# Shaping a nanobody for a single-stranded DNA-binding protein

How can a binder cover exposed aromatic and aliphatic side chains while accommodating the charged groups between them? That is the problem posed by this mostly β-strand site on the single-stranded DNA-binding protein from Flavobacteriales.

Target: MKNKVQLIGYVGQDPEFRNFENEVSRLKCSIATHDRVKNAEGAYEDRTVWHNVVMFNKLASRASKILKRGDLCAIEGSLSYYSYTNTEQQSVNRTDVVARDFAYLGNASAKEPKSVEETA

Starting nanobody: QVQLQESGGGLVQAGGSLRLSCAAAGRTSSIGIVGWFRQAPGKEREFVGTMFLFYGLTYYADSVKGRFIISRDNAKNTVYLQMNSLKPEDTAVYYCAAEDEGIDSDKPYDYWGQGTQVTVSS

This is the structural model for those sequences.
Amino acid sequence: MKNKVQLIGYVGQDPEFRNFENEVSRLKCSIATHDRVKNAEGAYEDRTVWHNVVMFNKLASRASKILKRGDLCAIEGSLSYYSYTNTEQQSVNRTDVVARDFAYLGNASAKEPKSVEETA
Amino acid sequence: QVQLQESGGGLVQAGGSLRLSCAAAGRTSSIGIVGWFRQAPGKEREFVGTMFLFYGLTYYADSVKGRFIISRDNAKNTVYLQMNSLKPEDTAVYYCAAEDEGIDSDKPYDYWGQGTQVTVSS
């Protein structure tokens, strides 16, 4: 309860999956959430926020087979903050949602068989 | 660009404990994963456990689960392997290895230490 996040949104790029031996694995993906927000003039705007999501092990393996770019999904997890120095010697700050679970909610752009929706 | 150094190995009687250290030097802020491996004479190197540093998550080989604990000290850029209830079968050279989040590589680990000997006598 102290650190809980739920996201409902669309997968950005196809997820990045990596194995580290002995069933240890990691999946990284981005999720876009869309809100309508009131600006300073009182008008409503669409706002998109991108979230970094990471998953591990069996959850990551399942997600790598199920989630593709453009899919609608739900993510339950917690926030994690870190930074690192990239190869160009720049400080990169990250906020990740470490997922405990996900649910596939469909592809909003398609009402046809799954194989058709996966060809971009 | 990152150097890893294991320490804390030695001779211990069965049932005893040791704590190994993996100290990282250099450009360490991008190290996201540290793994522990071991190699007994005449055998292939085997996985012991892994820690995802940015998330504090740990995973262990079945042979050591419940006996070994990976932890870290952010202030000292050091990851530890606490080895409890040691058995003669745990005798090996222990290595730490690290993944650099800042390197775009297909390999799971970018840096390896030189190893530290652990000998468990019966």

All structures and binding effects here are model predictions, and experiments might show something different. Numbering is sequential along each chain, with no antibody scheme applied. Each variant changes the template, the best nanobody so far.

## L57Y+Y59K+G102Y

Problem: What follows from adding tyrosines to CDR2 and CDR3 while another becomes lysine?

Solution: The combination is predicted to be neutral, so the template stays. Y57 adds a hydrogen bond to target N57, and Y102 bonds to target Y82 and R94. Losses may offset these gains: position 59 leaves target N57, and binder E99 loses its salt bridge to target R26.

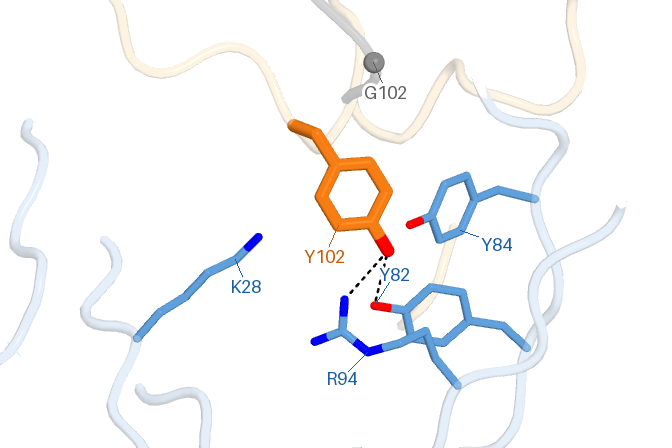
G102Y near target Y82, Y84 and R94, with the old binder overlaid on the new pose (old side chain gray, new orange, target blue). In every panel, a dashed line is a polar contact in that particular model; the text follows the consensus of the predictions, so the two can differ.

## F54L

Problem: Does exchanging this CDR2 ring for leucine matter?

Solution: Predicted affinity holds steady, and the template is kept. Leucine still lies against target Y82, though a backbone hydrogen bond to target S80 disappears. A ring seems optional here.

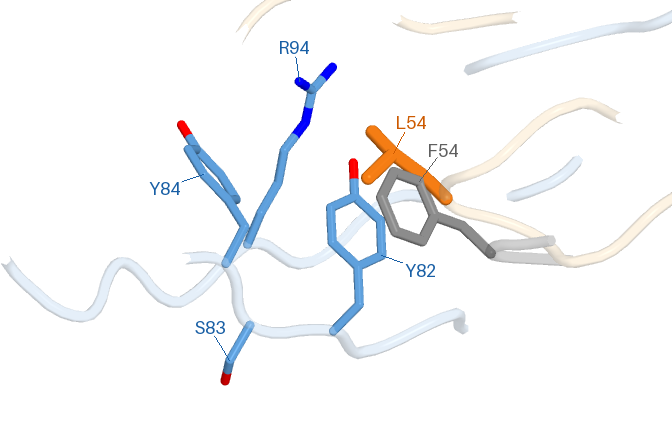
F54L beside target Y82 and Y84.

## Y55F+Y59L+E101D

Problem: What if two CDR2 tyrosines become nonpolar and a CDR3 acid shortens?

Solution: The variant scores far below the template and is dropped. In the template, Y55 hydrogen-bonds to target Y82 and D96, Y59 touches target V24 and N57, and E101 pairs with target R26 and K28. The variant cannot be placed reliably, so which contacts fail is unknown.

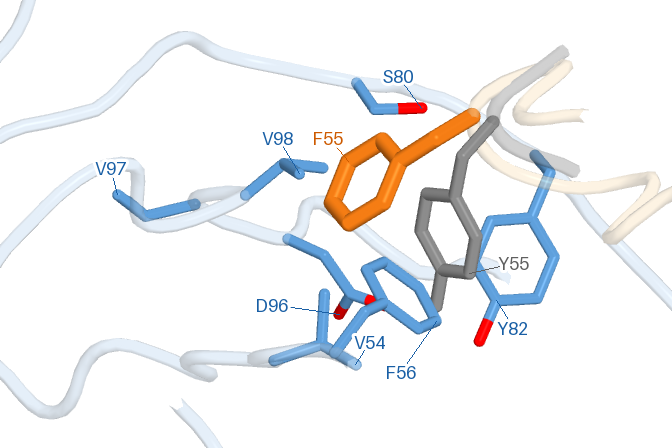
Y55F, overlaid on the earlier pose, near target F56, Y82 and D96.

## F52Y

Problem: How does a hydroxyl on this CDR2 ring affect binding?

Solution: It is predicted to be neutral, and F52 stays. Tyrosine hydrogen-bonds to target N57 and the target S25 backbone but gives up packing against target F20 and R26, apparently an even trade.

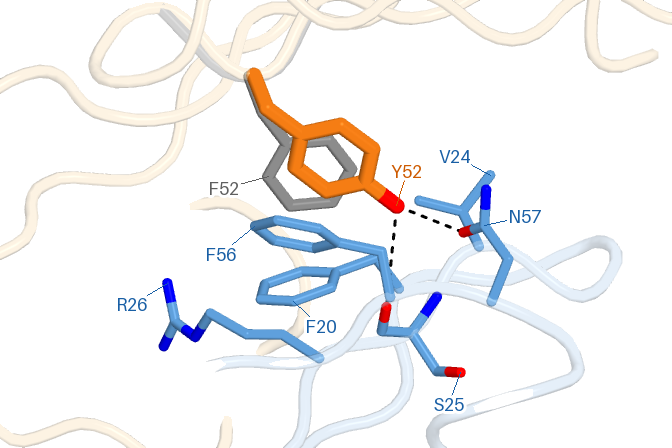
F52Y among target F20, S25, R26 and N57.

## D106K

Problem: What does reversing this CDR3 charge do?

Solution: Predicted affinity increases, and D106K enters the template. Either residue only grazes target R18, so direct contacts do not explain the gain. Elsewhere, framework residues F37 and R45 engage target E21 and binder P108 meets target R18, while binder E101 releases target R26.

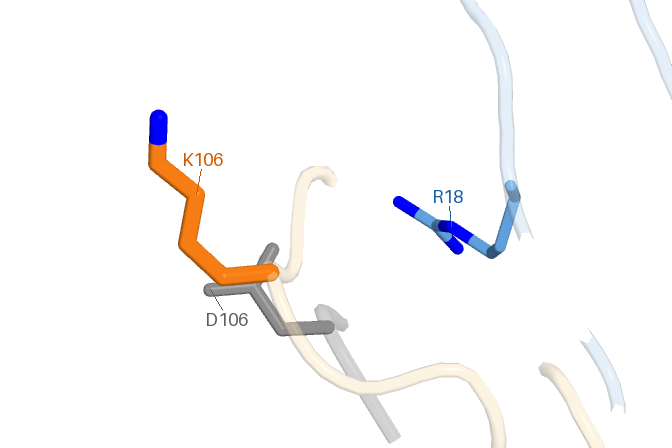
D106K near target R18.

## R27H

Problem: How does histidine compare with arginine in CDR1?

Solution: The variant scores level with the template and is set aside. Contact moves from target T87 to T85, suggesting a tolerant position.

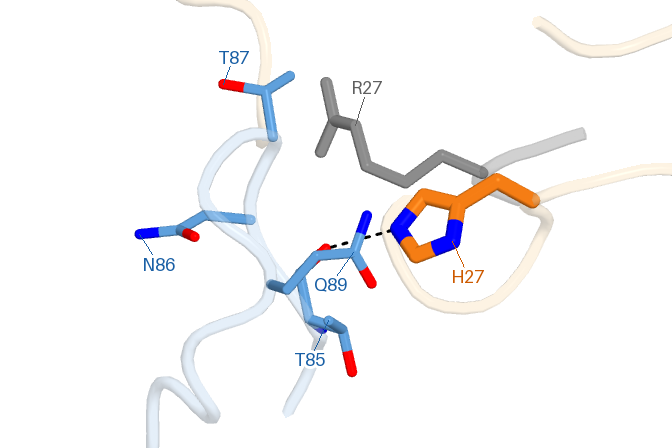
R27H near target T85 and T87.

## Y55F

Problem: What happens when only this CDR2 hydroxyl is removed?

Solution: The variant is predicted to bind more weakly, so Y55 stays. Phenylalanine keeps the packing, including against target V54, F56, Y82 and V98, but cannot hydrogen-bond to target D96. That bond probably accounts for the difference.

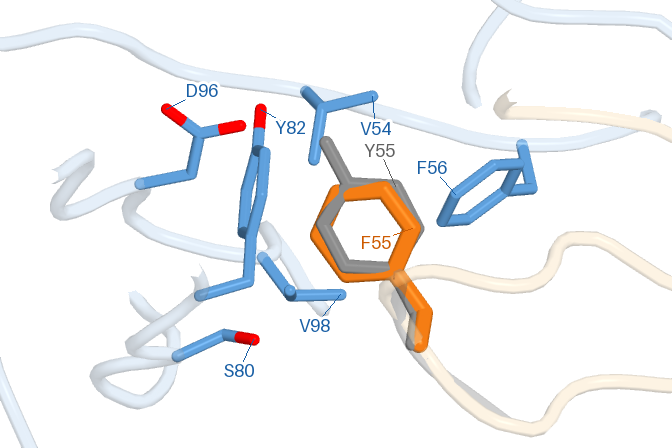
Y55F among target V54, F56, Y82 and D96.

## F52Y+F54N+L57P

Problem: How does CDR2 respond to more polar side chains and a proline?

Solution: Predicted affinity decreases, and the template stands. Y52 again trades packing for hydrogen bonds, while N54 and P57 still touch target Y82 and F56, respectively. The binder shifts, and its F37 and R45 leave target E21. Proline may strain the loop, but its effect is not isolated.

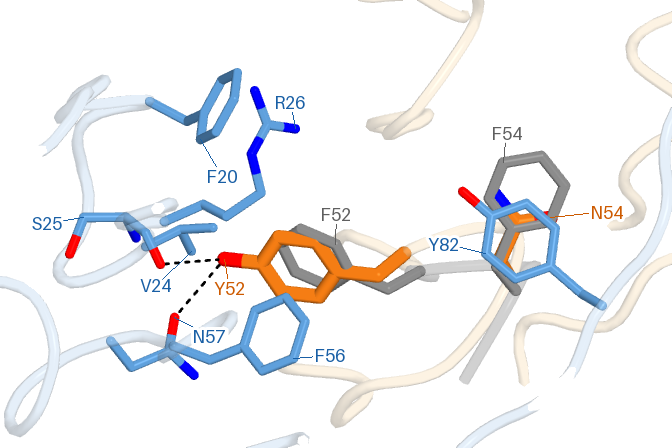
F52Y and F54N near target S25, F56, N57 and Y82.

## E101D

Problem: What comes of shortening this CDR3 acid on its own?

Solution: The change is predicted to be deleterious and is discarded. Aspartate keeps the salt bridge to target K28 and adds one to target R26, but loses glutamate's packing against target Y84. Reach may matter more than an extra charge pair.

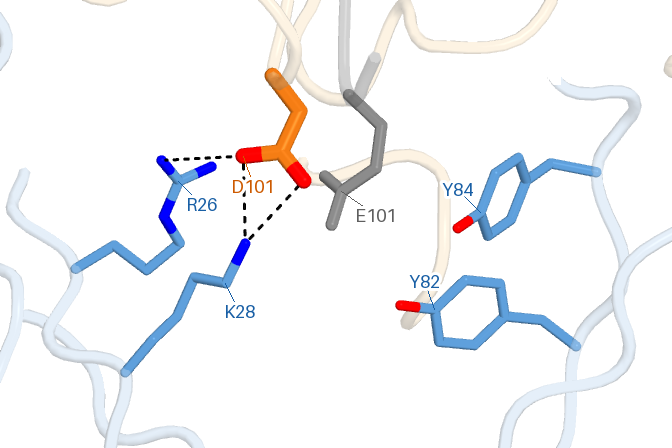
E101D beside target R26, K28 and Y84.

## I33V+E99Y+G102S

Problem: What if a CDR1 side chain shrinks while CDR3 acquires tyrosine and serine?

Solution: This variant is predicted to bind more tightly and becomes the template. Y99 replaces salt bridges to target R18 and R26 with a hydrogen bond and packing against that same R18. V33 still touches target F20, and S102 has no lasting contact. Binder E101 regains target R26, and binder Y109 bonds to the target F20 backbone. No single change can take the credit.

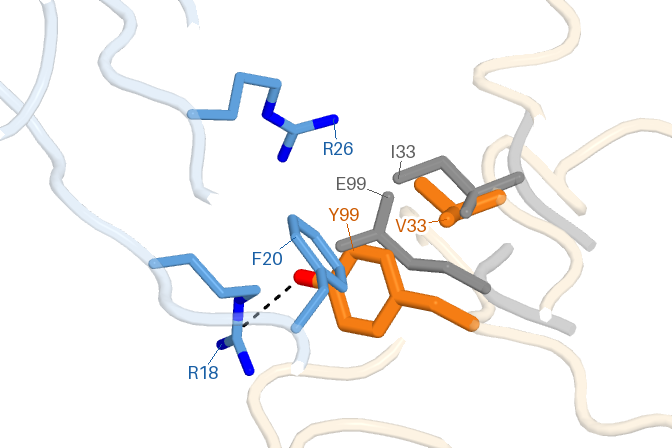
E99Y and I33V near target R18, F20 and R26.

## F54Y+Y55K+Y99W

Problem: What results from a CDR2 lysine plus larger aromatics in CDR2 and CDR3?

Solution: Predicted affinity decreases sharply, leaving the template in place. No dependable binding geometry emerges. Lysine plausibly suits the largely hydrophobic surroundings of binder Y55 poorly, though the other changes may contribute.

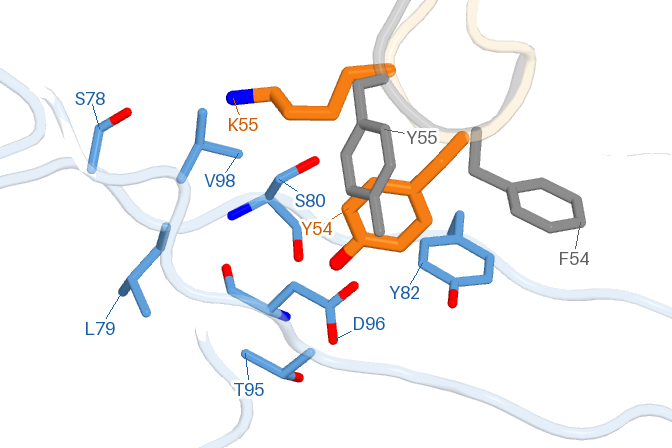
Y55K and F54Y, overlaid on the earlier pose, near target Y82, D96 and V98.

## F52L+S105G+K107Y

Problem: How does leucine in CDR2 fare with glycine and tyrosine in CDR3?

Solution: The variant scores below the template and is dropped. Where F52 spans target F20, V24, R26 and F56, leucine reaches only the last. G105 keeps its backbone hydrogen bond to target R18, but Y107 does not. Either loss could be responsible.

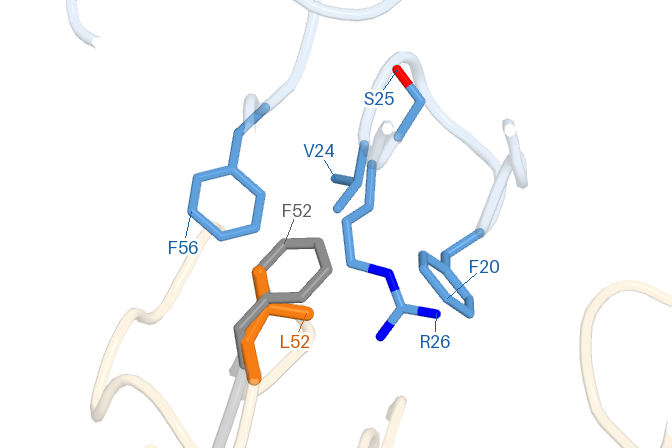
F52L among target F20, V24, R26 and F56.

## V33L+Y99F+K107E

Problem: What if a CDR1 side chain grows while CDR3 sheds a hydroxyl and reverses a charge?

Solution: Weaker binding is predicted, so the template stays. L33 still touches target F20, and the E107 backbone still bonds to target R18. The likelier costs are the hydrogen bonds lost from binder position 99 to target R18 and from binder Y109 to target F20.

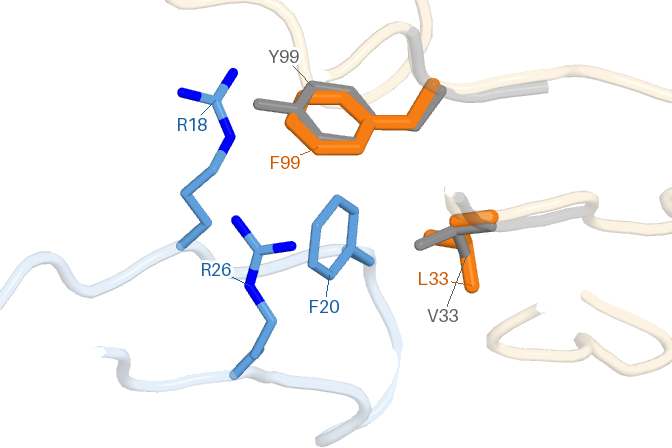
Y99F and V33L beside target R18 and F20.

## V33N+Y59I+P108R

Problem: What is the effect of these changes, one in each CDR?

Solution: Together they are predicted to be deleterious, and none is kept. Polar N33 largely loses valine's contact with target F20, while I59 retains tyrosine's partners. Position 108 moves from target E21 to F20, and binder Y109 leaves that ring. Disturbed packing around target F20 is a plausible cause.

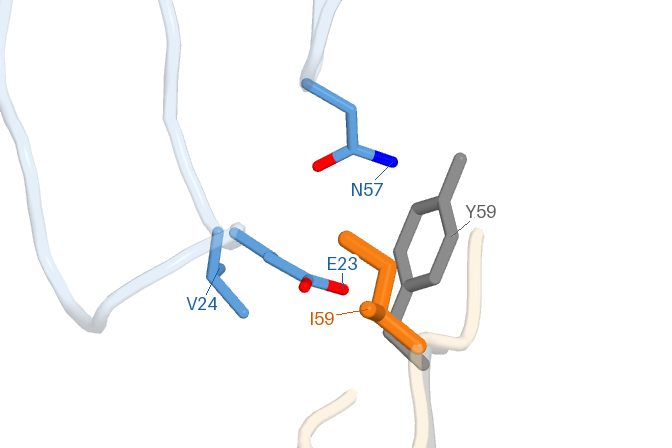
Y59I near target V24 and N57.

## D104G

Problem: Does removing this CDR3 side chain make a difference?

Solution: Predicted affinity is essentially unchanged, as is the template. Aspartate has no stable partner on the target, and glycine merely brushes target R18.

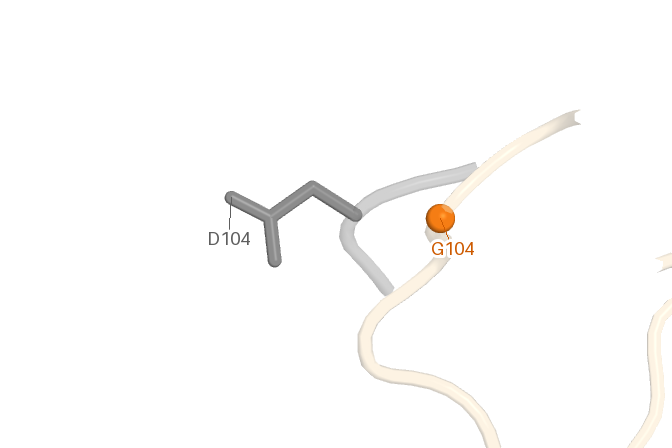
D104G, with no target residue close enough to draw.

## V33I+F54Y+Y55H

Problem: What follows from restoring isoleucine in CDR1 and exchanging two CDR2 rings?

Solution: The variant scores below the template and is not adopted. I33 keeps contact with target F20, and Y54 adds target Y84. H55 still hydrogen-bonds to target D96 but no longer packs against it, hinting that the bond alone is insufficient. Binder F37 also leaves target E21.

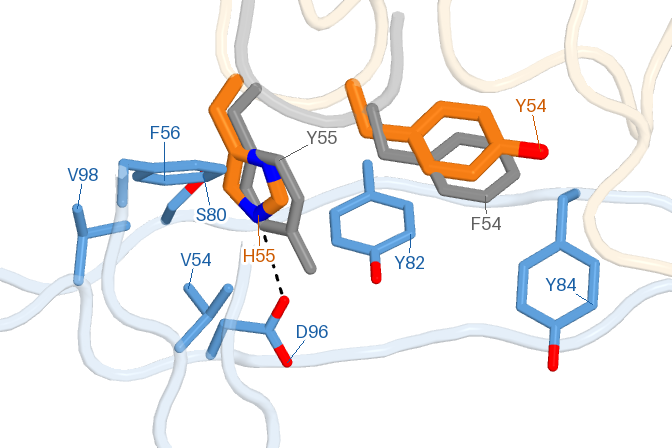
Y55H and F54Y near target Y82, Y84 and D96.

## T58A+Y99P+D104G

Problem: How does alanine in CDR2 combine with proline and glycine in CDR3?

Solution: The combination is predicted to be beneficial and becomes the template. P99 stays against target F20 but gives up tyrosine's contacts with target R18. Positions 58 and 104 make no lasting contact before or after, while binder S30 gains a backbone hydrogen bond with target T85. The contacts offer no clear explanation. D104G alone is predicted to be neutral, so proline may help by shaping CDR3, though its role is not isolated.

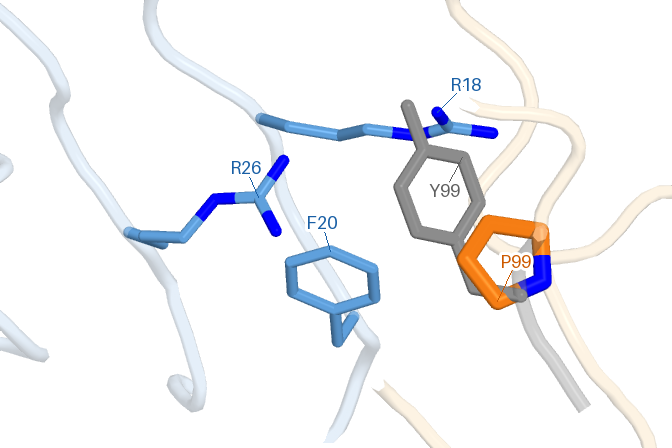
Y99P near target R18, F20 and R26.

## What this target wants

The last template is the best overall and is predicted to bind far more tightly than the start. It carries I33V+T58A+E99P+G102S+D104G+D106K.

Final nanobody: QVQLQESGGGLVQAGGSLRLSCAAAGRTSSIGVVGWFRQAPGKEREFVGTMFLFYGLAYYADSVKGRFIISRDNAKNTVYLQMNSLKPEDTAVYYCAAPDESIGSKKPYDYWGQGTQVTVSS

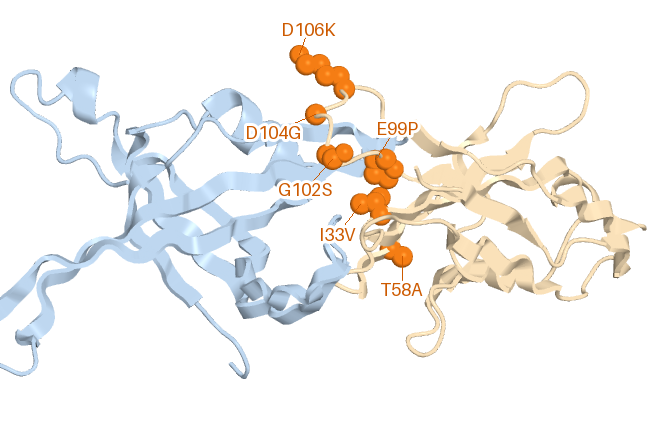
The final complex, with the target pale blue, the binder pale orange and side chains that differ from the start as orange spheres.

The predictions favor an aromatic CDR2 core: a ring at 52 over target V24 and F56, and tyrosine at 55 for both packing and a hydrogen bond to target D96. Around target F20 they favor hydrophobic cover from binder V33, P99, P108 and Y109. Glutamate is preferred to aspartate at 101, facing the target's basic residues, and lysine to aspartate at 106. Backbone hydrogen bonds tie CDR3 to target R18 and CDR1 to target T85, while binder positions 27, 54 and 104 tolerate some variation.

The predictions disfavor replacing Y55 or shortening E101. Less certainly, since the evidence comes from combined changes, they also disfavor leucine at 52 and disruption of the packing around target F20.